The target is the S4 domain-containing protein YaaA from Bacillota.

Target sequence: MNEVKISTEFIKLDSFLKWCGAASLGSEAKIYILDEMVKVNGEICTQRGKKIRQGDVVEFNGEKYKVI

Starting antibody Fv, with heavy (HC) and light (LC) chains each numbered sequentially: VH: EVQLQQPGPVLVKPGPSVKISCKASGFPDDIYPLHWVKQSHGKSLEWIGLVIPAFGKAYYNQQFKGKATLTVDTSSSTAYMDLNSLTSEDSAVYYCTRRLRGKRILSVWGTGTTVTVSS VL: QIVLTQSPALMAASPGEKVTITCSVSSSVNSRRIHWYQQKSETSPKPWIYGTSNLVSGVPVRFSGSGSGTSYSLTISSMEAEDAATYYCQQNDAMVKTFGGGTKLEIK

Predicted complex (target, then binder):
């Protein structure tokens, strides 16, 4: 479980993937999300603009990211 | 009409490597990952990994890390899988496959390439 | 890895018989991420049922699918000769996709 701090109320899912290092580019994050490679709180999420807040868990490529 | 075209059967010796192509045509977009699947005689289908055409970035089943290398040449719409250090356990039919937009199932399958590794 | 165990591995059915093939999953998965493929000799797998219970276009209505959690099944209400094939279940709920071992279905 990787802990990732955000300083705002929320961050959009595609921006979060860049912030946590799962994606290097927004276009990369877009593909991961739309191809159903990303889970939020245990469920596949295809919404690039999903608001990610403290307490959420994002999962990609076998890695879990807890937002703090 | 969407297609994934693979070469016909190949016979190879143990030790060296083999490179299998998968040519995509007819797809309205190329953003979806291309998957590779192995089917051995007497065994089920095994997912090898995927490659993302836009970046050439690949993700592997750990069982195939070091065995398979997945690449793509976007200019020719062709993906490749290299199998190294060939043994008889690599004898199988290899498929490339992908989803169509909005579909959750692997909808399009390549024609399959039978690799036979003989001593 | 999520392991899918199919049962039976091999079976035969007469025309008109009801056929049920099962797929047991090692950990609970989202049922929308369980799929079935039909494969005949010398051909690539064909998508058959997606999201547990939705028939792919062109699949005869005698086929159905059901299940949740760790237990899934494919049913043929009345066996026909053309249904002889190998059937595979598959999950794509995890990054590493896995398939069941297959059920070879023969016509008697």
């Amino acid at each position: 479980m990787n802990e990732v701090k955000i300083s705002t109320e929320f961050i959009k899912l595609d921006s979060f993937l860049k912030w946590c290092g799962a994606a290097s580019l927004g276009s990369e994050a877009k593909i991961y999300i739309l191809d159903e490679m990303v889970k939020v709180n245990g469920e596949i999420c295809t919404q690039r603009g999903k608001k990610i807040r403290q307490g959420d868990v994002v999962e990609f490529n076998g890695e879990k990211y807890k937002v703090i | 009409e969407v297609q994934l075209q693979q070469p016909g059967p190949v016979l190879v010796k143990p030790g060296p490597s083999v490179k299998i192509s998968c040519k995509a045509s007819g797809f309205p977009d190329d953003i979806y990952p291309l998957h590779w699947v192995k089917q051995s005689h007497g065994k089920s289908l095994e997912w090898i990994g995927l490659v993302i055409p836009a970046f050439g970035k690949a993700y592997y089943n750990q069982q195939f890390k070091g065995k398979a290398t997945l690449t793509v040449d976007t200019s020719s719409s062709t993906a490749y899988m290299d199998l190294n250090s060939l043994t008889s356990e690599d004898s199988a039919v290899y498929y490339c496959t992908r989803r169509l937009r909005g579909k959750r199932i692997l909808s399009v399958w390549g024609t399959g390439t039978t690799v036979t590794v003989s001593s | 890895q999520i392991v899918l165990t199919q049962s039976p591995a091999l079976m035969a059915a007469s025309p008109g018989e009801k056929v049920t093939i099962t797929c047991s999953v090692s950990s609970s998965v989202n049922s929308r991420r369980i799929h079935w493929y039909q494969q005949k000799s010398e051909t690539s797998p064909k998508p058959w049922i997606y999201g547990t219970s939705n028939l792919v276009s062109g699949v005869p209505v005698r086929f159905s699918g059901s299940g949740s959690g760790t237990s899934y099944s494919l049913t043929i209400s009345s066996m026909e000769a053309e249904d002889a094939a190998t059937y595979y279940c598959q999950q794509n709920d995890a990054m590493v996709k896995t398939f069941g071992g297959g059920t070879k279905l023969e016509i008697k």

No experiment stands behind what follows; the structures and binding outcomes alike are predictions.

## Trial 1: HC 101

Swap in HC p.Arg101Trp and the antibody is predicted to bind much like the starting design. The arginine, in CDR-H3, has no steady partner, whereas the indole lies against Lys30 and Leu34 on the target's helix. HC Ile31 also meets target Ile31. The added packing brings no clear benefit, so the starting sequence remains the working design.

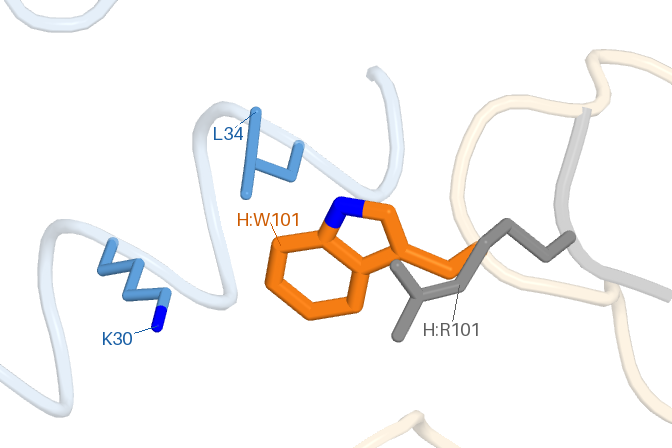
HC p.Arg101Trp beside target Lys30 and Leu34, with the old side chain gray, the new one orange and target residues blue. Each close-up shows one of several predicted models, with close polar atoms joined by dashes; a bond that most other predictions lack is treated as absent in the text.

## Trial 2: LC 94

LC p.Ala94Gly has a favorable effect on predicted binding. This CDR-L3 alanine makes no lasting contact, and the glycine only grazes target Glu36, Lys39 and Ile44. Its neighbor LC Met95, however, now reaches target Phe60 and Asn61. Dropping the methyl group may let the loop settle differently. The mutation joins the working design.

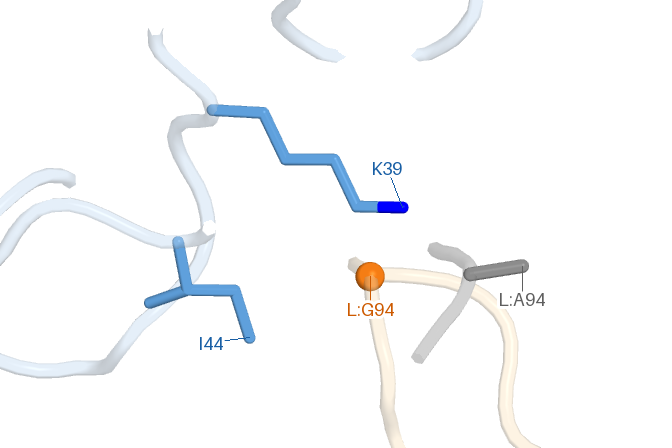
LC p.Ala94Gly with target Lys39 and Ile44.

## Trial 3: LC 92

Predicted affinity with LC p.Asn92Ser improves on the working design. Both side chains merely brush target Ile44, so the contacts do not explain the gain. A smaller residue may simply fit this part of CDR-L3 more comfortably. Serine is carried forward.

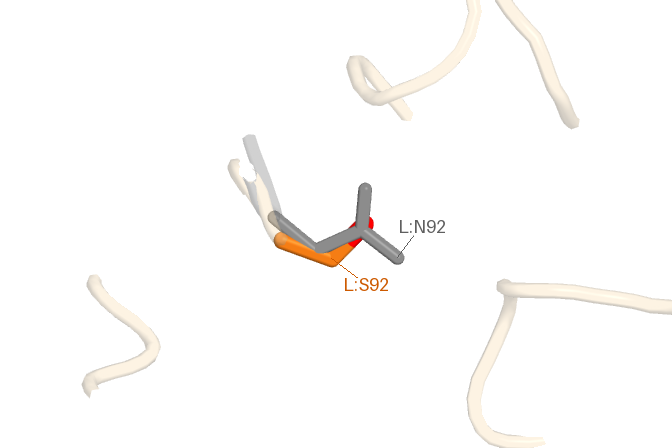
LC p.Asn92Ser, with no target residue near enough to draw.

## Trial 4: LC 34

With LC p.Ile34Leu, the antibody is expected to grip the target about the same. Neither isomer engages the target from this CDR-L1 position. Elsewhere, HC Arg104 stops packing against target Glu36, at no evident cost. The isoleucine stays.

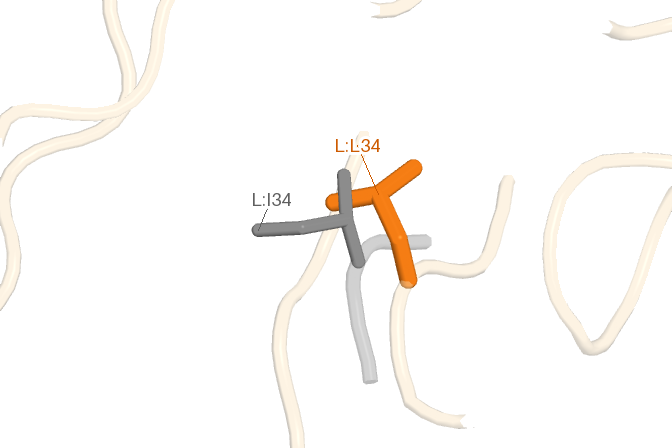
LC p.Ile34Leu, with no target residue within drawing range.

## Trial 5: HC 104 and LC 33

With HC p.Arg104Gln and LC p.Arg33Phe included, the antibody is predicted to underperform the working design. HC Arg104, in CDR-H3, forms a salt bridge with target Glu36, which the glutamine hardly reaches. In CDR-L1, the phenylalanine keeps the arginine's packing on target Ile44 and also leans against Glu36. Removing two positive charges near a carboxylate is a plausible cause, though the trial cannot divide the blame. Both arginines stay.

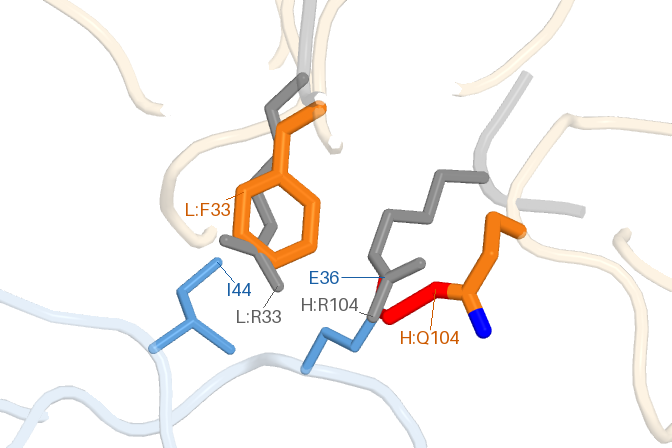
LC p.Arg33Phe and HC p.Arg104Gln around target Glu36 and Ile44.

## Trial 6: HC 101

Swap HC p.Arg101Trp into the design that now carries LC Gly94 and Ser92, and modelled binding ends up essentially unchanged. This time the tryptophan, like the arginine, finds no stable contact. HC Arg99 gains a hydrogen bond to the backbone of target Asp35, while HC Arg104 loses its packing and salt bridge with target Glu36. The mutation is not kept.

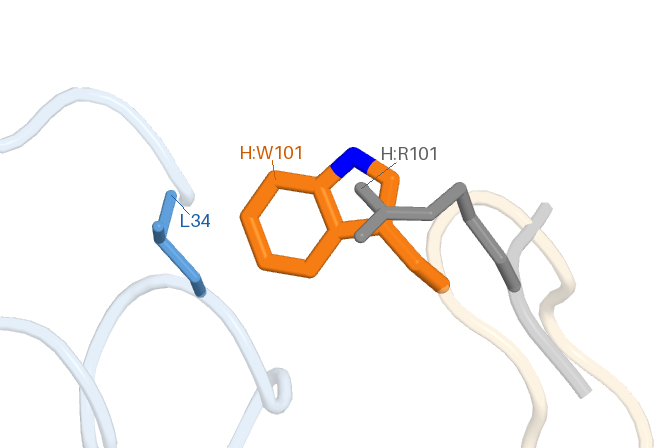
HC p.Arg101Trp near target Leu34.

## Trial 7: HC 99 and 101

The predicted effect of HC p.Arg99Leu together with HC p.Arg101Trp is favorable. Position 99 gives up a salt bridge with target Asp35, and the leucine rests against target Asp35 and Glu36. The tryptophan now lies across target Ile31, Leu34 and Asp35 and hydrogen-bonds to Asp35, as does HC His35, so the carboxylate still has polar partners.

HC Pro33 also picks up target Ile31, and LC Asn30 hydrogen-bonds to target Glu43. Against that, HC Arg104 loses its hold on target Glu36, and LC Met95 leaves target Phe60.

Tryptophan alone did nothing on this background, so the leucine matters, either by itself or in combination. Shortening residue 99 may give the indole room to seat on the helix. Both mutations enter the working design.

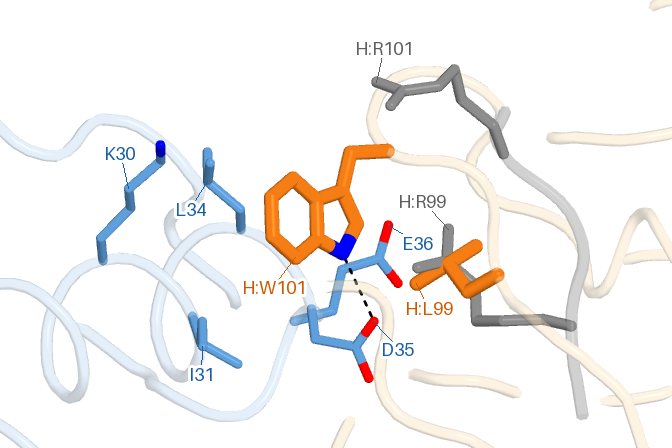
HC p.Arg99Leu and p.Arg101Trp against target Lys30, Ile31, Leu34, Asp35 and Glu36.

## Trial 8: HC 55 and LC 93

For HC p.Phe55Leu with LC p.Asp93Glu, computed affinity declines steeply. The CDR-H2 phenylalanine covers Ser27, Glu28 and Ile31 of the target helix; leucine keeps the latter two but exchanges Ser27 for Tyr32. In CDR-L3, the longer glutamate replaces a backbone hydrogen bond to target Lys39 with a salt bridge, while staying close to the like charge of target Glu43.

HC His35 loses its hydrogen bond to target Asp35, and HC Leu99 loses its packing, although HC Arg104 regains target Glu36. The center of the interface appears disturbed, and either mutation could be responsible. Neither is kept.

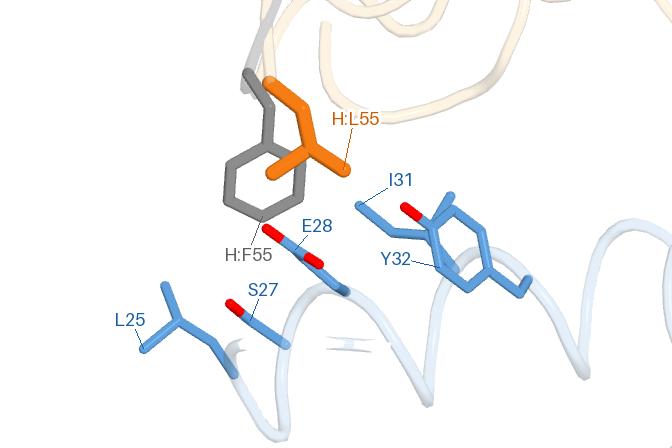
HC p.Phe55Leu with target Leu25, Ser27, Glu28, Ile31 and Tyr32.

## Trial 9: HC 57 and LC 33

With HC p.Lys57Thr and LC p.Arg33Ile, the antibody is predicted to grip the target less well. Two salt bridges disappear: HC Lys57, in CDR-H2, with target Glu28, and LC Arg33 with target Glu36. Threonine finds no partner, and isoleucine only skims target Ile44, where the arginine packed. LC Asp93 switches from a backbone hydrogen bond to a salt bridge with target Lys39. Short, neutral side chains seem a poor match for the two glutamates, though their separate costs are unknown. The working design stands.

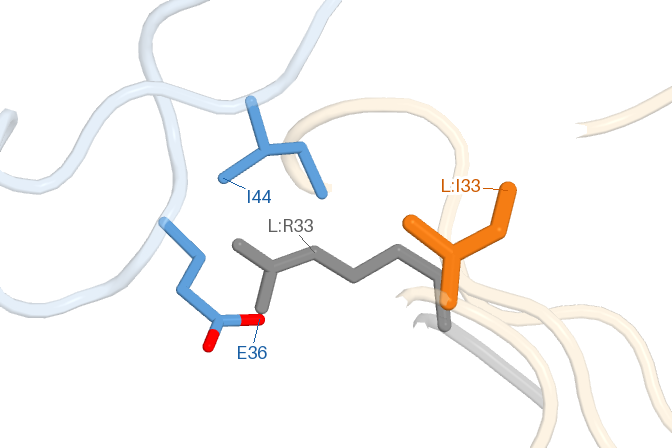
LC p.Arg33Ile with target Glu36 and Ile44.

## Trial 10: HC 104

Carrying HC p.Arg104Gln alone, the antibody is expected to fall short of the working design. The arginine makes only glancing contact with target Glu36 here, whereas glutamine packs against it and hydrogen-bonds to the backbone of target Leu34. LC Arg33 gains a hydrogen bond to the backbone of target Ile44, and LC Met95 loses target Asn61.

These contacts do not account for the decline. The positive charge may help near target Asp35 and Glu36 even without a steady salt bridge. Arginine is retained.

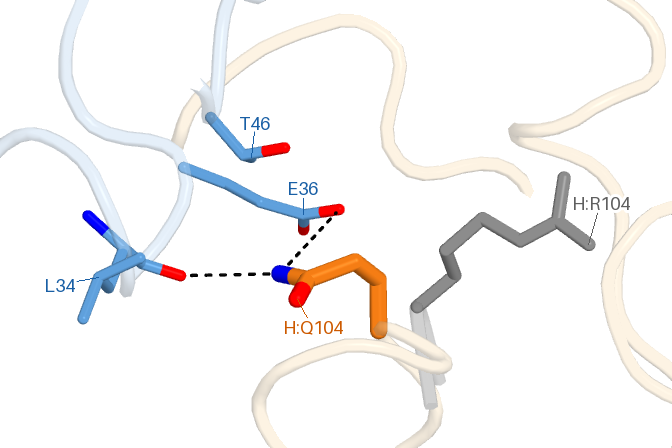
HC p.Arg104Gln with target Leu34, Glu36 and Thr46.

## Trial 11: LC 92 and 93

Swap in LC p.Ser92Tyr and p.Asp93Glu, and the result is a much weaker predicted binder. Beforehand, the serine sits lightly against target Glu36 and Ile44, and the aspartate makes its backbone hydrogen bond to target Lys39. Neither replacement can be placed reliably, so their contacts are unknown. Tyrosine may be too bulky here, and LC Glu93 has now figured in two large declines, but neither is tested alone. Both are discarded.

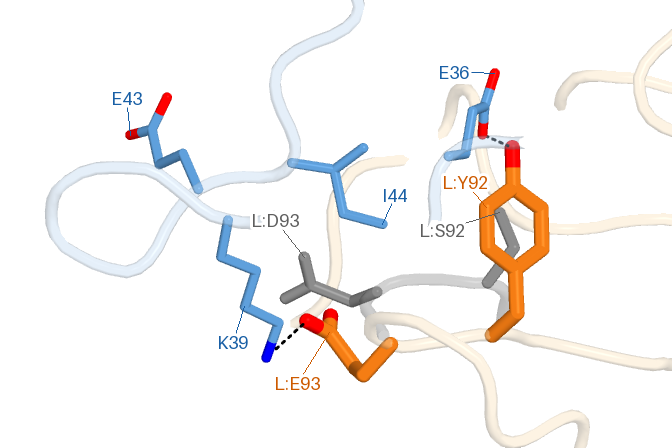
LC p.Asp93Glu and p.Ser92Tyr near target Glu36, Lys39, Glu43 and Ile44.

## Trial 12: HC 99 and 104

The computed effect of HC p.Leu99Trp with HC p.Arg104Tyr is strongly unfavorable. Leucine packs against both target Asp35 and Glu36, while tryptophan keeps only Glu36. The tyrosine also presses on Glu36, which the arginine only grazed, and LC Met95 regains target Phe60. Two large rings may crowd this acidic spot, and the charge at HC 104 is again gone. The working design keeps its leucine and arginine.

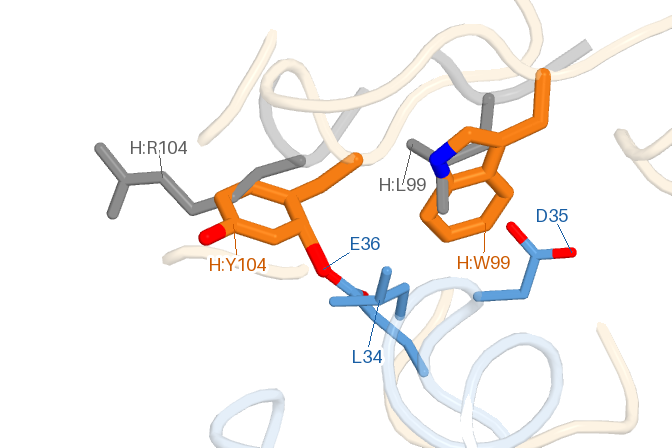
HC p.Leu99Trp and p.Arg104Tyr with target Leu34, Asp35 and Glu36.

## Trial 13: LC 92 and 94

Predicted affinity with LC p.Ser92Asn and p.Gly94Arg falls far below the working design. Both outgoing residues touch the target only lightly. The restored asparagine hydrogen-bonds to target Glu36, but the arginine brings a positive charge close to target Lys39. Repulsion and added bulk are likely contributors, and reversing the helpful mutation of trial 3 may add to the loss. Neither mutation is adopted.

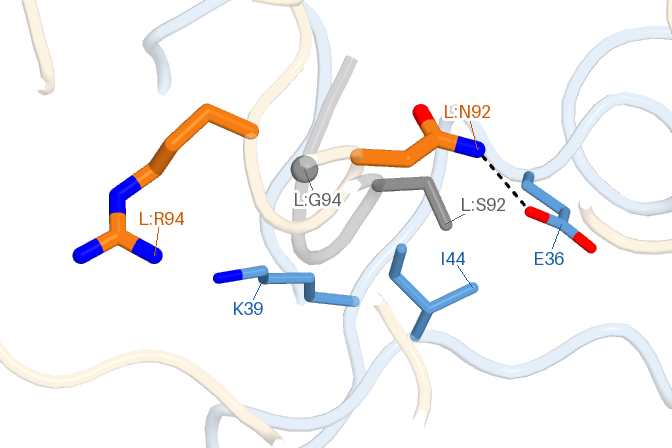
LC p.Gly94Arg and p.Ser92Asn beside target Glu36, Lys39 and Ile44.

## Trial 14: HC 59

With HC p.Tyr59Val, the modelled grip is far worse. This CDR-H2 tyrosine hydrogen-bonds to target Tyr32 and packs against target Tyr32, Met37, Phe60 and Asn61, spanning helix, loops and strand. Valine retains only Met37. As a single mutation, it ties the loss to this position, most likely to the missing reach of the ring and its hydroxyl. Tyrosine stays.

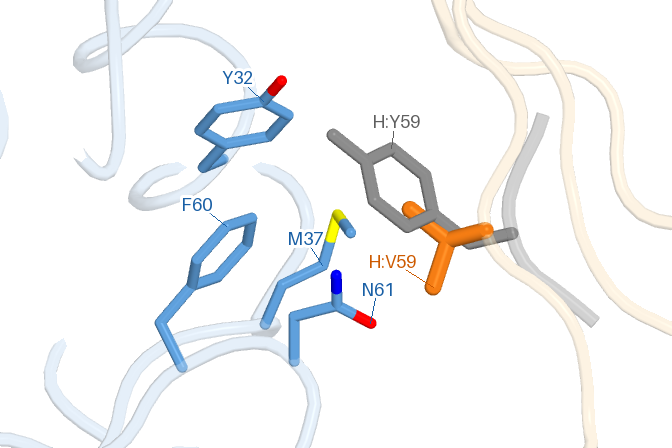
HC p.Tyr59Val with target Tyr32, Met37, Phe60 and Asn61.

## Trial 15: HC 31 and LC 94

With HC p.Ile31Asp and LC p.Gly94Ala included, the antibody is predicted to outbind the working design. The CDR-H1 isoleucine scarcely meets target Ile31, whereas aspartate packs against it and forms a salt bridge with target Lys30. HC Trp101 now packs on that lysine too. The restored LC Ala94 just grazes target Lys39, and LC Met95 loses target Asn61.

Since glycine was preferred in trial 2, the new charge pair is the likelier source of the gain, though the two mutations are not separated. Both are kept.

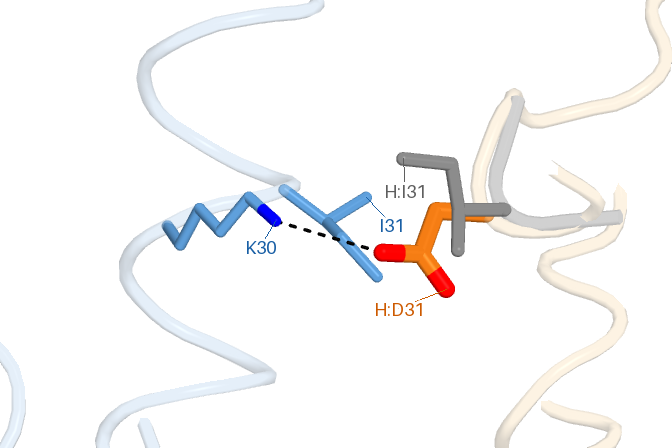
HC p.Ile31Asp with target Lys30 and Ile31.

## What the target wants

The best design overall comes from trial 15. It differs from the start by HC p.Ile31Asp, p.Arg99Leu and p.Arg101Trp, plus LC p.Asn92Ser, and is predicted to bind far better, through a confidently modelled interface.

Final sequence: VH: EVQLQQPGPVLVKPGPSVKISCKASGFPDDDYPLHWVKQSHGKSLEWIGLVIPAFGKAYYNQQFKGKATLTVDTSSSTAYMDLNSLTSEDSAVYYCTRLLWGKRILSVWGTGTTVTVSS VL: QIVLTQSPALMAASPGEKVTITCSVSSSVNSRRIHWYQQKSETSPKPWIYGTSNLVSGVPVRFSGSGSGTSYSLTISSMEAEDAATYYCQQSDAMVKTFGGGTKLEIK

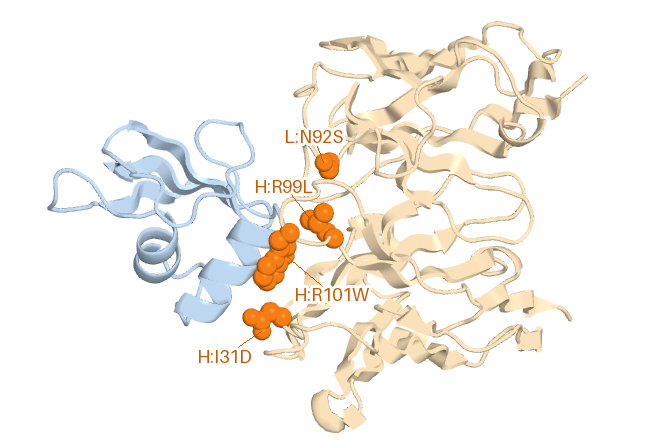
The final complex, with the target pale blue, the antibody pale orange and side chains that differ from the start as orange spheres.

The predictions favor broad coverage of the target's helix and the adjoining Met37 and Phe60. The clearest requirement is a long, hydrogen-bonding aromatic at HC 59. HC Phe55 and Trp101 supply further rings, the latter paying off alongside the medium-sized, nonpolar HC Leu99. HC Pro33, Leu50 and Ile52 and LC Met95 complete the packing, while HC His35 and Trp101 give target Asp35 hydrogen-bond partners.

Around that core, the models favor complementary charges: HC Asp31 for target Lys30, HC Lys57 for target Glu28, and LC Arg33 for target Glu36, with HC Arg104 nearby. Facing the target's Lys39 to Ile44 loop, they prefer compact CDR-L3 residues: serine at LC 92, aspartate at 93, and glycine or alanine at 94.

They disfavor shortening HC Tyr59 or neutralizing HC Arg104. On the less certain evidence of paired mutations, it also seems best to avoid removing the other positive charges facing the glutamates, enlarging HC 99 or LC 92 and 93, or placing a positive charge beside target Lys39.